Design review of a minibinder against a bacterial RidA family protein

The binder covers a two-part surface on its target, a bacterial RidA family protein. One part is the N-terminal helix, where lysines lead into a run of aromatic and aliphatic side chains. The other is a group of loops that mix charged, polar and nonpolar residues.

Target sequence: MKKWILLFVFLAGGLLVKGQEINTPKPVAPYSQSVMTNSGILFISGQIPINPKTKELVKGAIKAATKQVMENIGAILKKNSMDYSNIVKCTVFLTDIKDYSAVNEVYGSFFKGKYPAREAIQVVHLPLGAIIEISAIASK

The starting design is a 74-residue minibinder with three helices.

Starting sequence: SNLTEEEKFQYKALLRLKRLYVKLSGQIKAATDGREKAALESDRAGAMFLIQQVMEEMSDDLVESVFRQFAAEQ

Predicted complex (target, then binder):
Amino acid sequence: MKKWILLFVFLAGGLLVKGQEINTPKPVAPYSQSVMTNSGILFISGQIPINPKTKELVKGAIKAATKQVMENIGAILKKNSMDYSNIVKCTVFLTDIKDYSAVNEVYGSFFKGKYPAREAIQVVHLPLGAIIEISAIASK
Amino acid sequence: SNLTEEEKFQYKALLRLKRLYVKLSGQIKAATDGREKAALESDRAGAMFLIQQVMEEMSDDLVESVFRQFAAEQ
């Protein structure tokens, strides 16, 4: 709670007076980075090619972007005691279907032997102008 | 006390994302095309999500210290 009041003050440029709470909506995105079910199924929200330290989109072409996305998925898997072999489904979103073959080359390199189920589709826009987004479902 | 290298990255990311959020808000107000406006709103929601991630990664003490300092400078 206290962090979210400070977030609002930060974004609004200092509306919060010291020691007082203001009556404002909480600016919270309505989704989690991942959700683990009681049965051990991990749902991973779509990852875009954000550098985890700088929080900036990775500079470069589709191969570098795909690598960063897969690494961001890998970090979430690791936090949940899983790896890429636990992935059962991926959904790939592209802004340009001409990138399909290049995406496959990088994406495929993260798996050994068996690939998850998958769909890949072209969309008009991805958050922050990303060129690729991948969501995943993993199971122990 | 002095910020660690990780804390410096977190602080810089937070400031950059704030500037982006404010910029996108201005662009949304100026937008006249509904499709353009919706894309900008999606981008602003993305910036908000990243801000939340940075704040979750920061310790509560660091968040409070930084924002007390910011509030005192206003």

Every structure and binding outcome described here is computed rather than measured. Each round makes a substitution in the parent sequence, meaning the best binder up to that point, and compares the variant with it.

1. Q52->M changes a glutamine in binder helix 2 that rests against target W4, V28 and A29 and hydrogen-bonds to the A29 backbone. Per the model, the substitution probably has little effect on affinity, and the parent sequence stays. Methionine keeps target W4 and reaches P27, while binder E56 gains a salt bridge to target K26 and the contacts around target F10 rearrange. These gains may offset the hydrogen bond that a methionine side chain cannot donate.

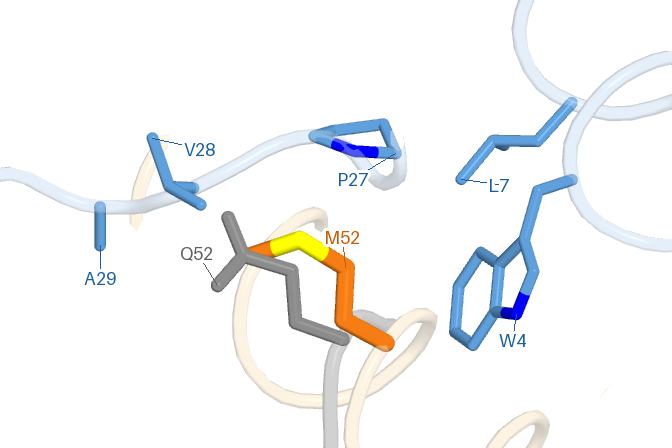
Q52->M, with the old side chain in gray, the new one in orange, and target W4, L7, P27, V28 and A29 in blue. Dashes in these pictures mark polar contacts in a single prediction; a bond that most other predictions lack is treated as absent in the text.

2. S59->T alters the loop between binder helices 2 and 3, where serine only grazes target K3. Benchmarked against the parent sequence, the variant ranks about equally for predicted binding and is set aside. Threonine makes no consistent contact with the target, so its extra methyl group probably has little to act on.

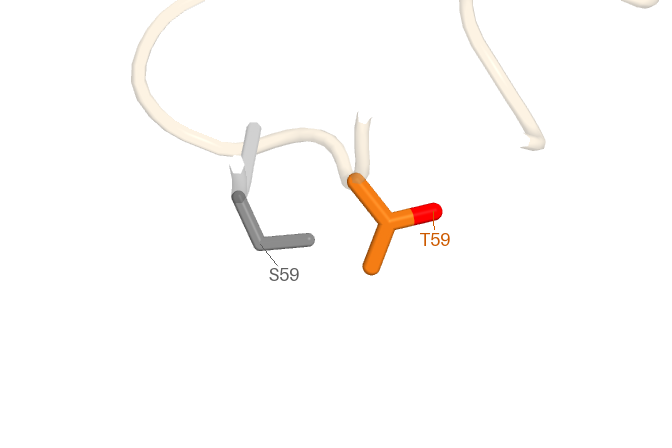
S59->T, with no target residue near enough to be drawn.

3. A39->R puts a long, positively charged side chain in helix 2, where alanine touches target H125. The predicted consequence is preserved binding, and the parent sequence is unchanged. Arginine meets the same histidine and finds no other partner, which suggests that its extra length extends into solvent.

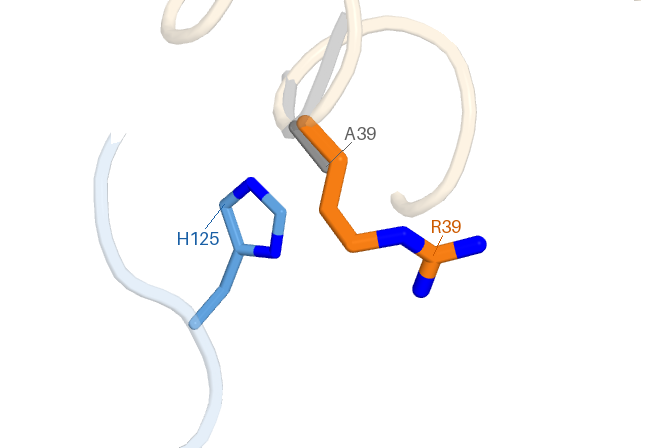
A39->R beside target H125.

4. F49->R replaces a helix 2 ring that lies against target A29, Y31 and Q33. Against the parent sequence, it likely ties on computed binding and is not kept. Arginine retains only Y31 of these partners but adds a hydrogen bond to its backbone, while some contacts of binder helix 3 shift or drop out. The polar bond may compensate for the reduced packing.

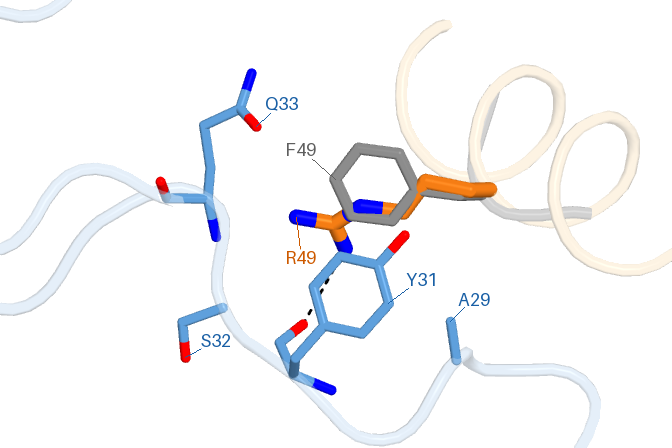
F49->R with target A29, Y31, S32 and Q33.

5. D43->S shortens a helix 2 aspartate that hydrogen-bonds to target H125 and to the backbone of target L128, against which it also sits. Per the model, the substitution probably lowers affinity sharply, so D43 stays. The variant cannot be placed reliably on the target, leaving no new contacts to read. A plausible reason is that serine lacks the reach and charge with which a carboxylate engages a histidine and a backbone amide together.

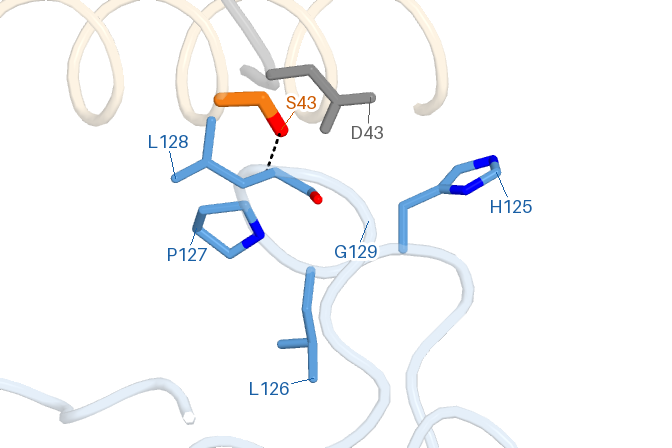
D43->S at the target loop from H125 to G129.

6. L17->F changes a helix 1 leucine that leans on target K55. Benchmarked against the parent sequence, the variant ranks far lower for predicted binding and is dropped. The modelled complex is too uncertain to interpret. Both side chains are nonpolar, so shape is the likelier cause: a broad, rigid ring may crowd the lysine or the binder's own helices.

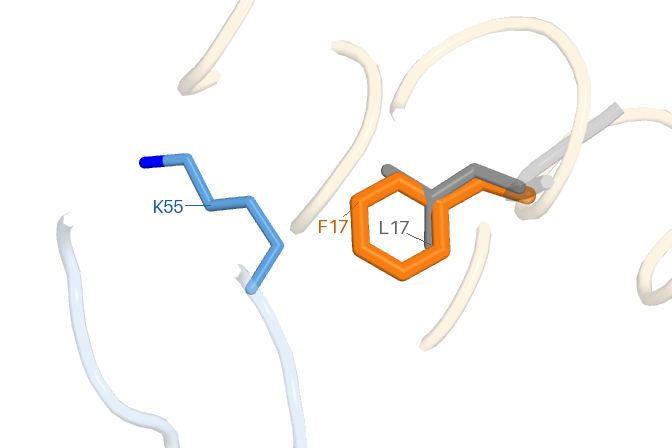
L17->F next to target K55.

7. K18->L removes a charge from helix 1, where lysine lies along target F10 and hydrogen-bonds to its backbone. The predicted consequence is strengthened binding, and the variant becomes the parent sequence. Leucine keeps contact with target F10, binder Y21 and V22 join it there, and binder M48 reaches target L7. Lost along with the hydrogen bond are the contacts of binder L14 with target F10 and binder V63 with target L6, and the salt bridge from binder D60 to target K3. A more continuous nonpolar face probably suits this greasy target helix well enough to outweigh them.

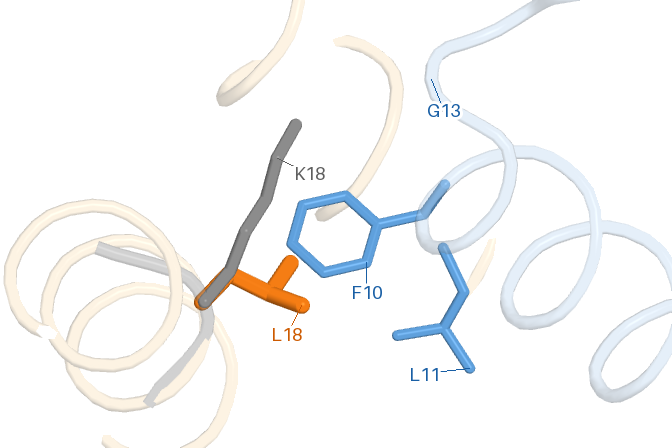
K18->L with target F10, L11 and G13.

8. L50->Y enlarges a helix 2 leucine seated against target I50 and L128. Against the parent sequence, it likely loses on computed binding, so leucine remains. Tyrosine keeps both partners and adds target I48, and binder E56 gains a backbone hydrogen bond to target K3, but the salt bridge from binder E57 to target K55 disappears. The larger ring may nudge the helix out of place or bury its hydroxyl unfavorably. Reaching more of the target need not mean fitting it better.

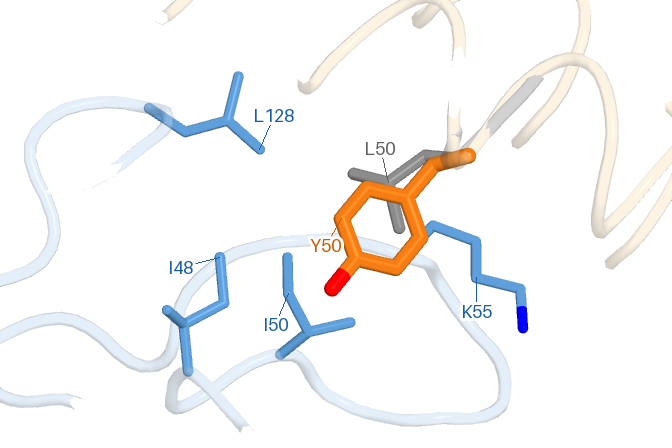
L50->Y among target I48, I50, K55 and L128.

9. R16->M replaces a helix 1 arginine that hydrogen-bonds to the backbones of target T54 and K55 and lies against target E56 in a salt bridge. Per the model, affinity probably falls steeply, and the substitution is discarded. No trustworthy arrangement of the complex emerges. Methionine offers much of arginine's length without its charge or hydrogen-bond donors, so the polar tip is probably what holds this target loop.

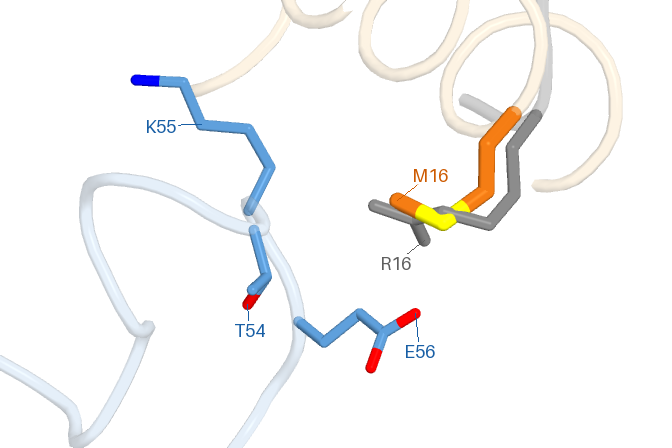
R16->M with target T54, K55 and E56.

10. A13->I adds branched bulk in helix 1, where alanine contacts target K55. Benchmarked against the parent sequence, the variant ranks about level for predicted binding and is not carried forward. Isoleucine touches target T54 as well as K55, and binder F9 reaches target K53. However, target K55 loses its hydrogen bonds with binder R16 and Q53 and its contact with binder V54. The gains and losses appear to cancel.

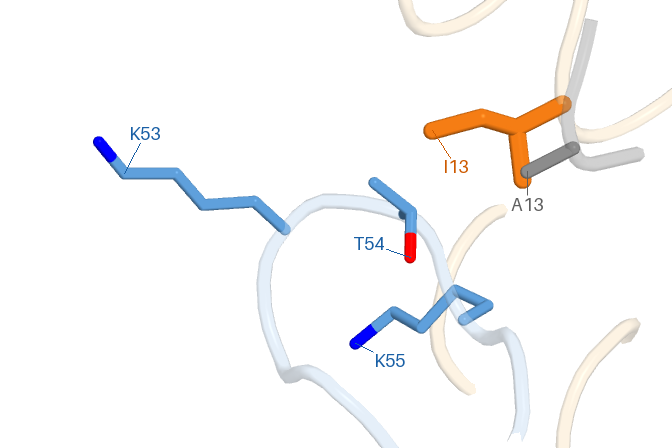
A13->I alongside target K53, T54 and K55.

11. V54->S puts a small polar residue in helix 2, where valine presses against target K55. The predicted consequence is stronger binding, and this variant, which also carries K18->L, is the new parent sequence. Serine hardly reaches target K55, and binder Q53 loses its hydrogen bond to that lysine. The contacts do not explain the gain, though a smaller, polar neighbor might leave the lysine's charged end better solvated.

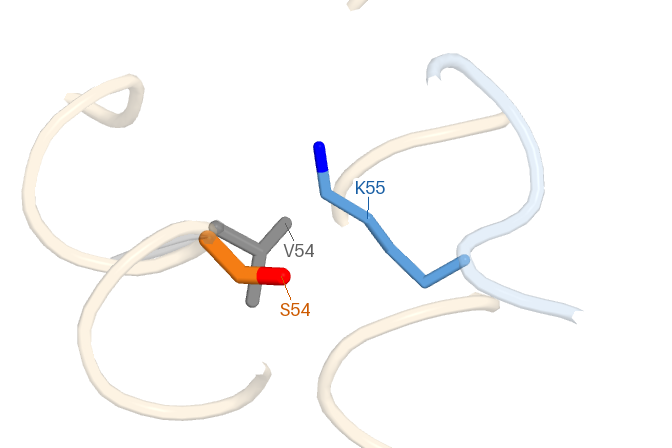
V54->S near target K55.

12. G46->L introduces a side chain in helix 2, where glycine makes only glancing contact with target L128. Against the parent sequence, it likely loses on computed binding by a wide margin, and glycine stays. Leucine does contact target I48 and L128, and binder Q53 regains its hydrogen bond to target K55, so the contacts alone do not account for the loss. Glycine may allow a close approach of helix to target that a bulky side chain strains.

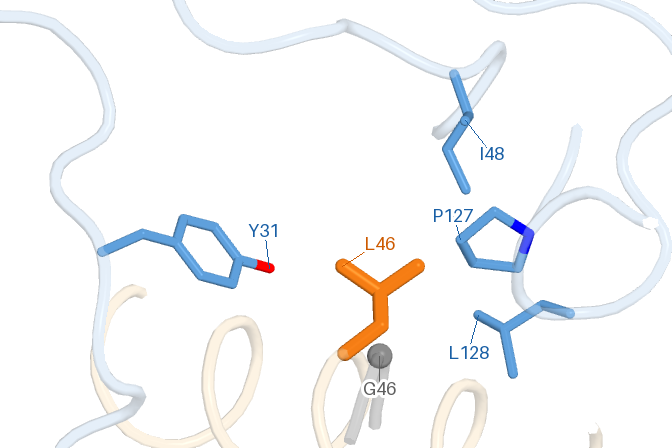
G46->L with target Y31, I48, P127 and L128.

13. L50->I changes the branching of the helix 2 leucine, which in the current parent sequence touches target I50. Per the model, affinity probably stays about the same, and leucine is retained. The binder's isoleucine keeps target I50 and also meets target K55. Taken with round 8, this suggests that the site accommodates a medium aliphatic side chain more readily than tyrosine.

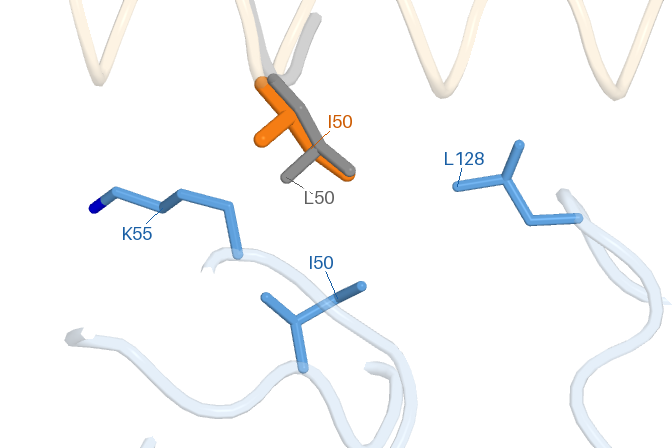
L50->I with target I50, K55 and L128.

14. M48->L exchanges a helix 2 methionine that lies across target L7 and L11. Benchmarked against the parent sequence, the variant ranks about equally for predicted binding and is not adopted. Leucine holds only target L11, while binder I51 leaves target L7 and binder M55 leaves target W4. This broad nonpolar patch seems able to absorb some thinning of its contacts.

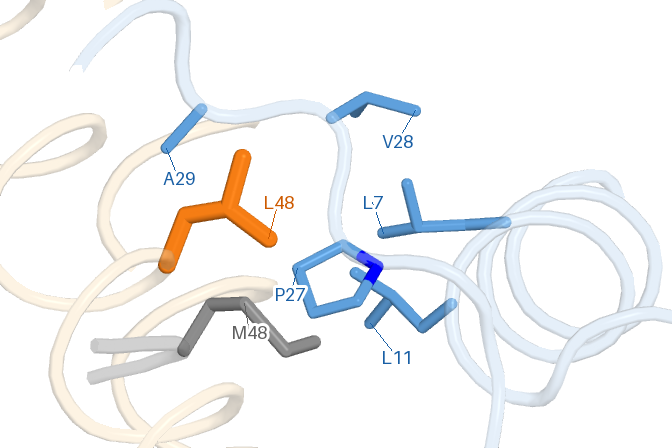
M48->L with target L7, L11, P27, V28 and A29.

15. Y21->I removes a helix 1 ring that covers target F10 and L11. The predicted consequence is roughly unchanged binding, and the parent sequence stands. Isoleucine has no lasting contact with the target. The tyrosine may contribute less than its position suggests, perhaps because other binder residues cover the same target helix.

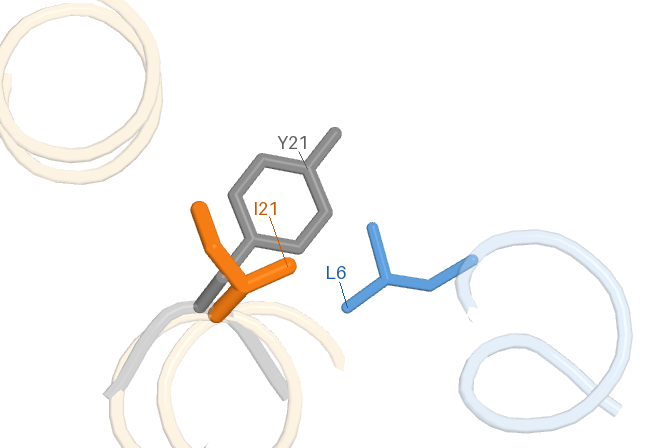
Y21->I near target L6, with the old binder superimposed on the new pose.

16. F67->W enlarges a helix 3 ring that rests on target L6, L7 and F10. Against the parent sequence, it likely ties on computed binding and is set aside. Tryptophan only brushes target F8, binder L18 loses target F10, and binder M48 and I51 lose target L7. The tie is hard to explain from these losses, unless the exact packing of the target's N-terminal helix matters rather little.

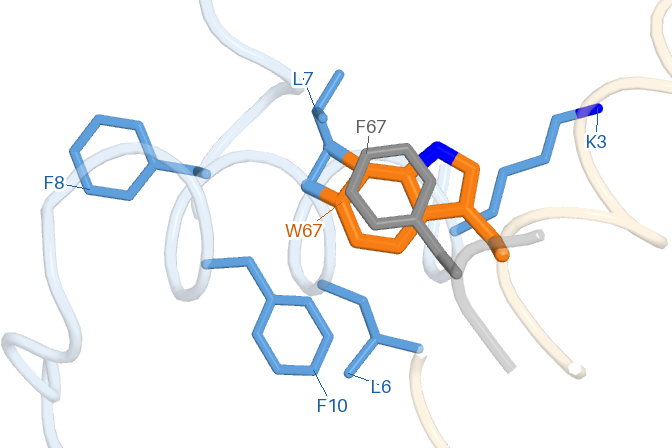
F67->W with target K3, L6, L7, F8 and F10.

17. A39->K places lysine at the helix 2 position where alanine meets target H125. Per the model, the substitution probably leaves affinity much as it is, so alanine stays. Lysine touches the same histidine, while binder F49 slips away from target A29. As with arginine in round 3, there appears to be room for a long cationic side chain but no partner for its charge.

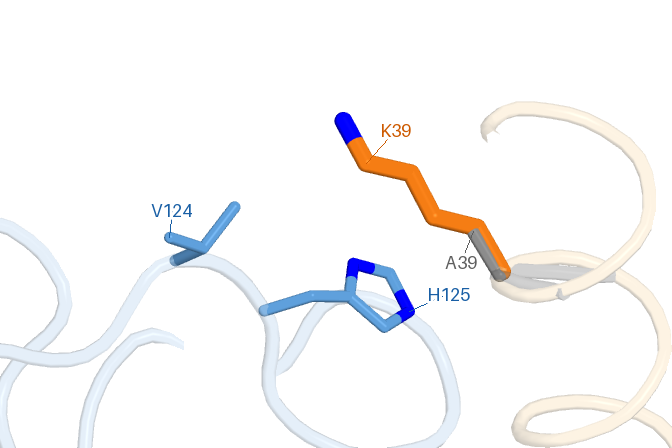
A39->K beside target V124 and H125.

18. F9->I swaps an aromatic ring for a branched aliphatic group early in helix 1, where phenylalanine contacts target T54. Benchmarked against the parent sequence, the variant ranks higher for predicted binding and takes its place. Isoleucine meets both target K53 and T54, and binder Q53 settles against target K55, although target A29 loses its contact with binder F49 and its hydrogen bond with binder Q52. The more compact side chain probably fits the turn of the lysine-rich target loop better.

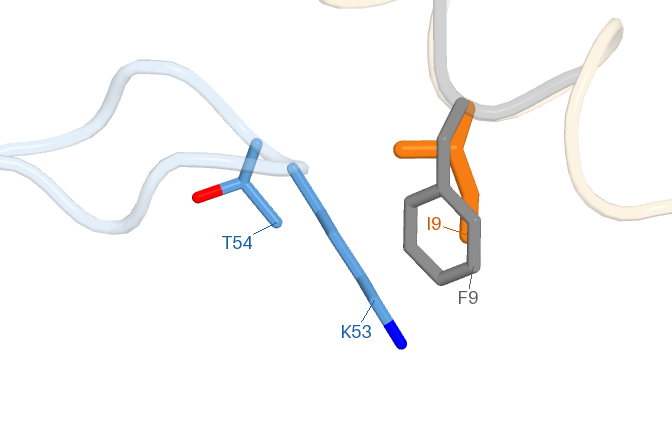
F9->I with target K53 and T54.

19. A47->L enlarges a helix 2 alanine that lies just within reach of target L128. The predicted consequence is weakened binding, and the parent sequence is kept. Leucine still only skims target L128. Binder F49 and Q52 recover their contacts with target A29, but binder L18, Y21 and V22 all lose target F10. The added bulk may disturb how the binder's helices sit together and so break up that nonpolar cluster.

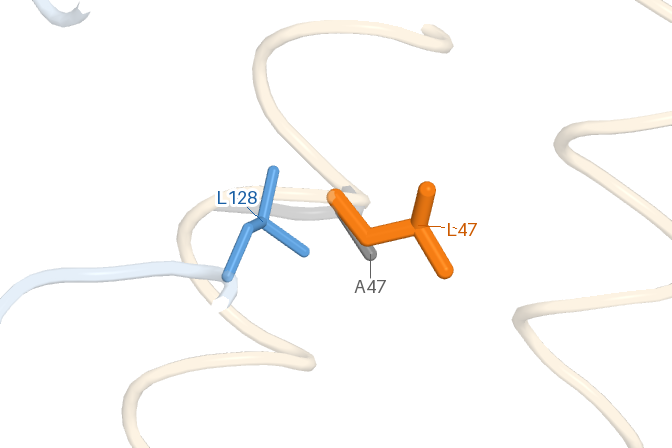
A47->L near target L128.

The best design overall is the variant from round 18, which carries F9->I/K18->L/V54->S. It ranks far above the starting design for predicted binding, and its interface is modelled with confidence.

Final sequence: SNLTEEEKIQYKALLRLLRLYVKLSGQIKAATDGREKAALESDRAGAMFLIQQSMEEMSDDLVESVFRQFAAEQ

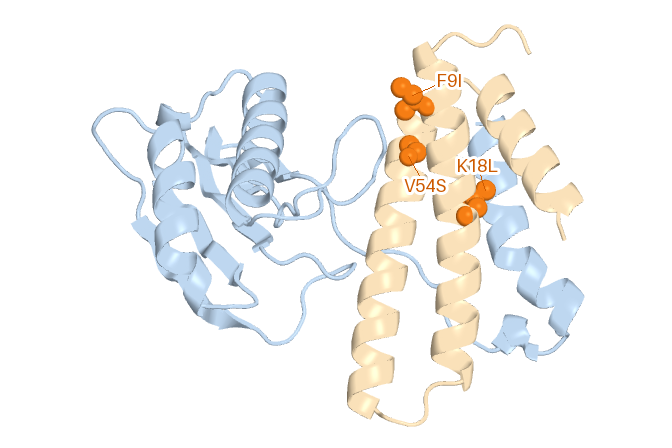
The whole final complex, with the target in pale blue, the binder in pale orange, and the side chains that differ from the start as orange spheres.

For this target, the predictions favor a binder with polar anchors on the loops and a nonpolar face toward the N-terminal helix. The apparent anchors are binder D43, whose carboxylate engages target H125 and the L128 backbone, and binder R16, which hydrogen-bonds to the target T54 backbone and lies against target E56. Around target K53 to K55, the favored binder residues are isoleucine at 9, leucine at 17 and a small, polar serine at 54. Facing target F10, leucine is preferred to lysine at binder position 18.

Binder Y21, V22, M48, M55, F67 and F70 extend the nonpolar face, although the substitutions tried at 21, 48 and 67 make little difference to predicted binding. The same holds for those at binder positions 13, 39, 49, 52 and 59.

The predictions also favor keeping binder helix 2 slim where it passes target I50 and L128, with glycine at 46, alanine at 47 and leucine or isoleucine at 50. They argue against adding bulk at those positions, putting an aromatic ring at 17, or giving up the charged, hydrogen-bonding groups at 16 and 43.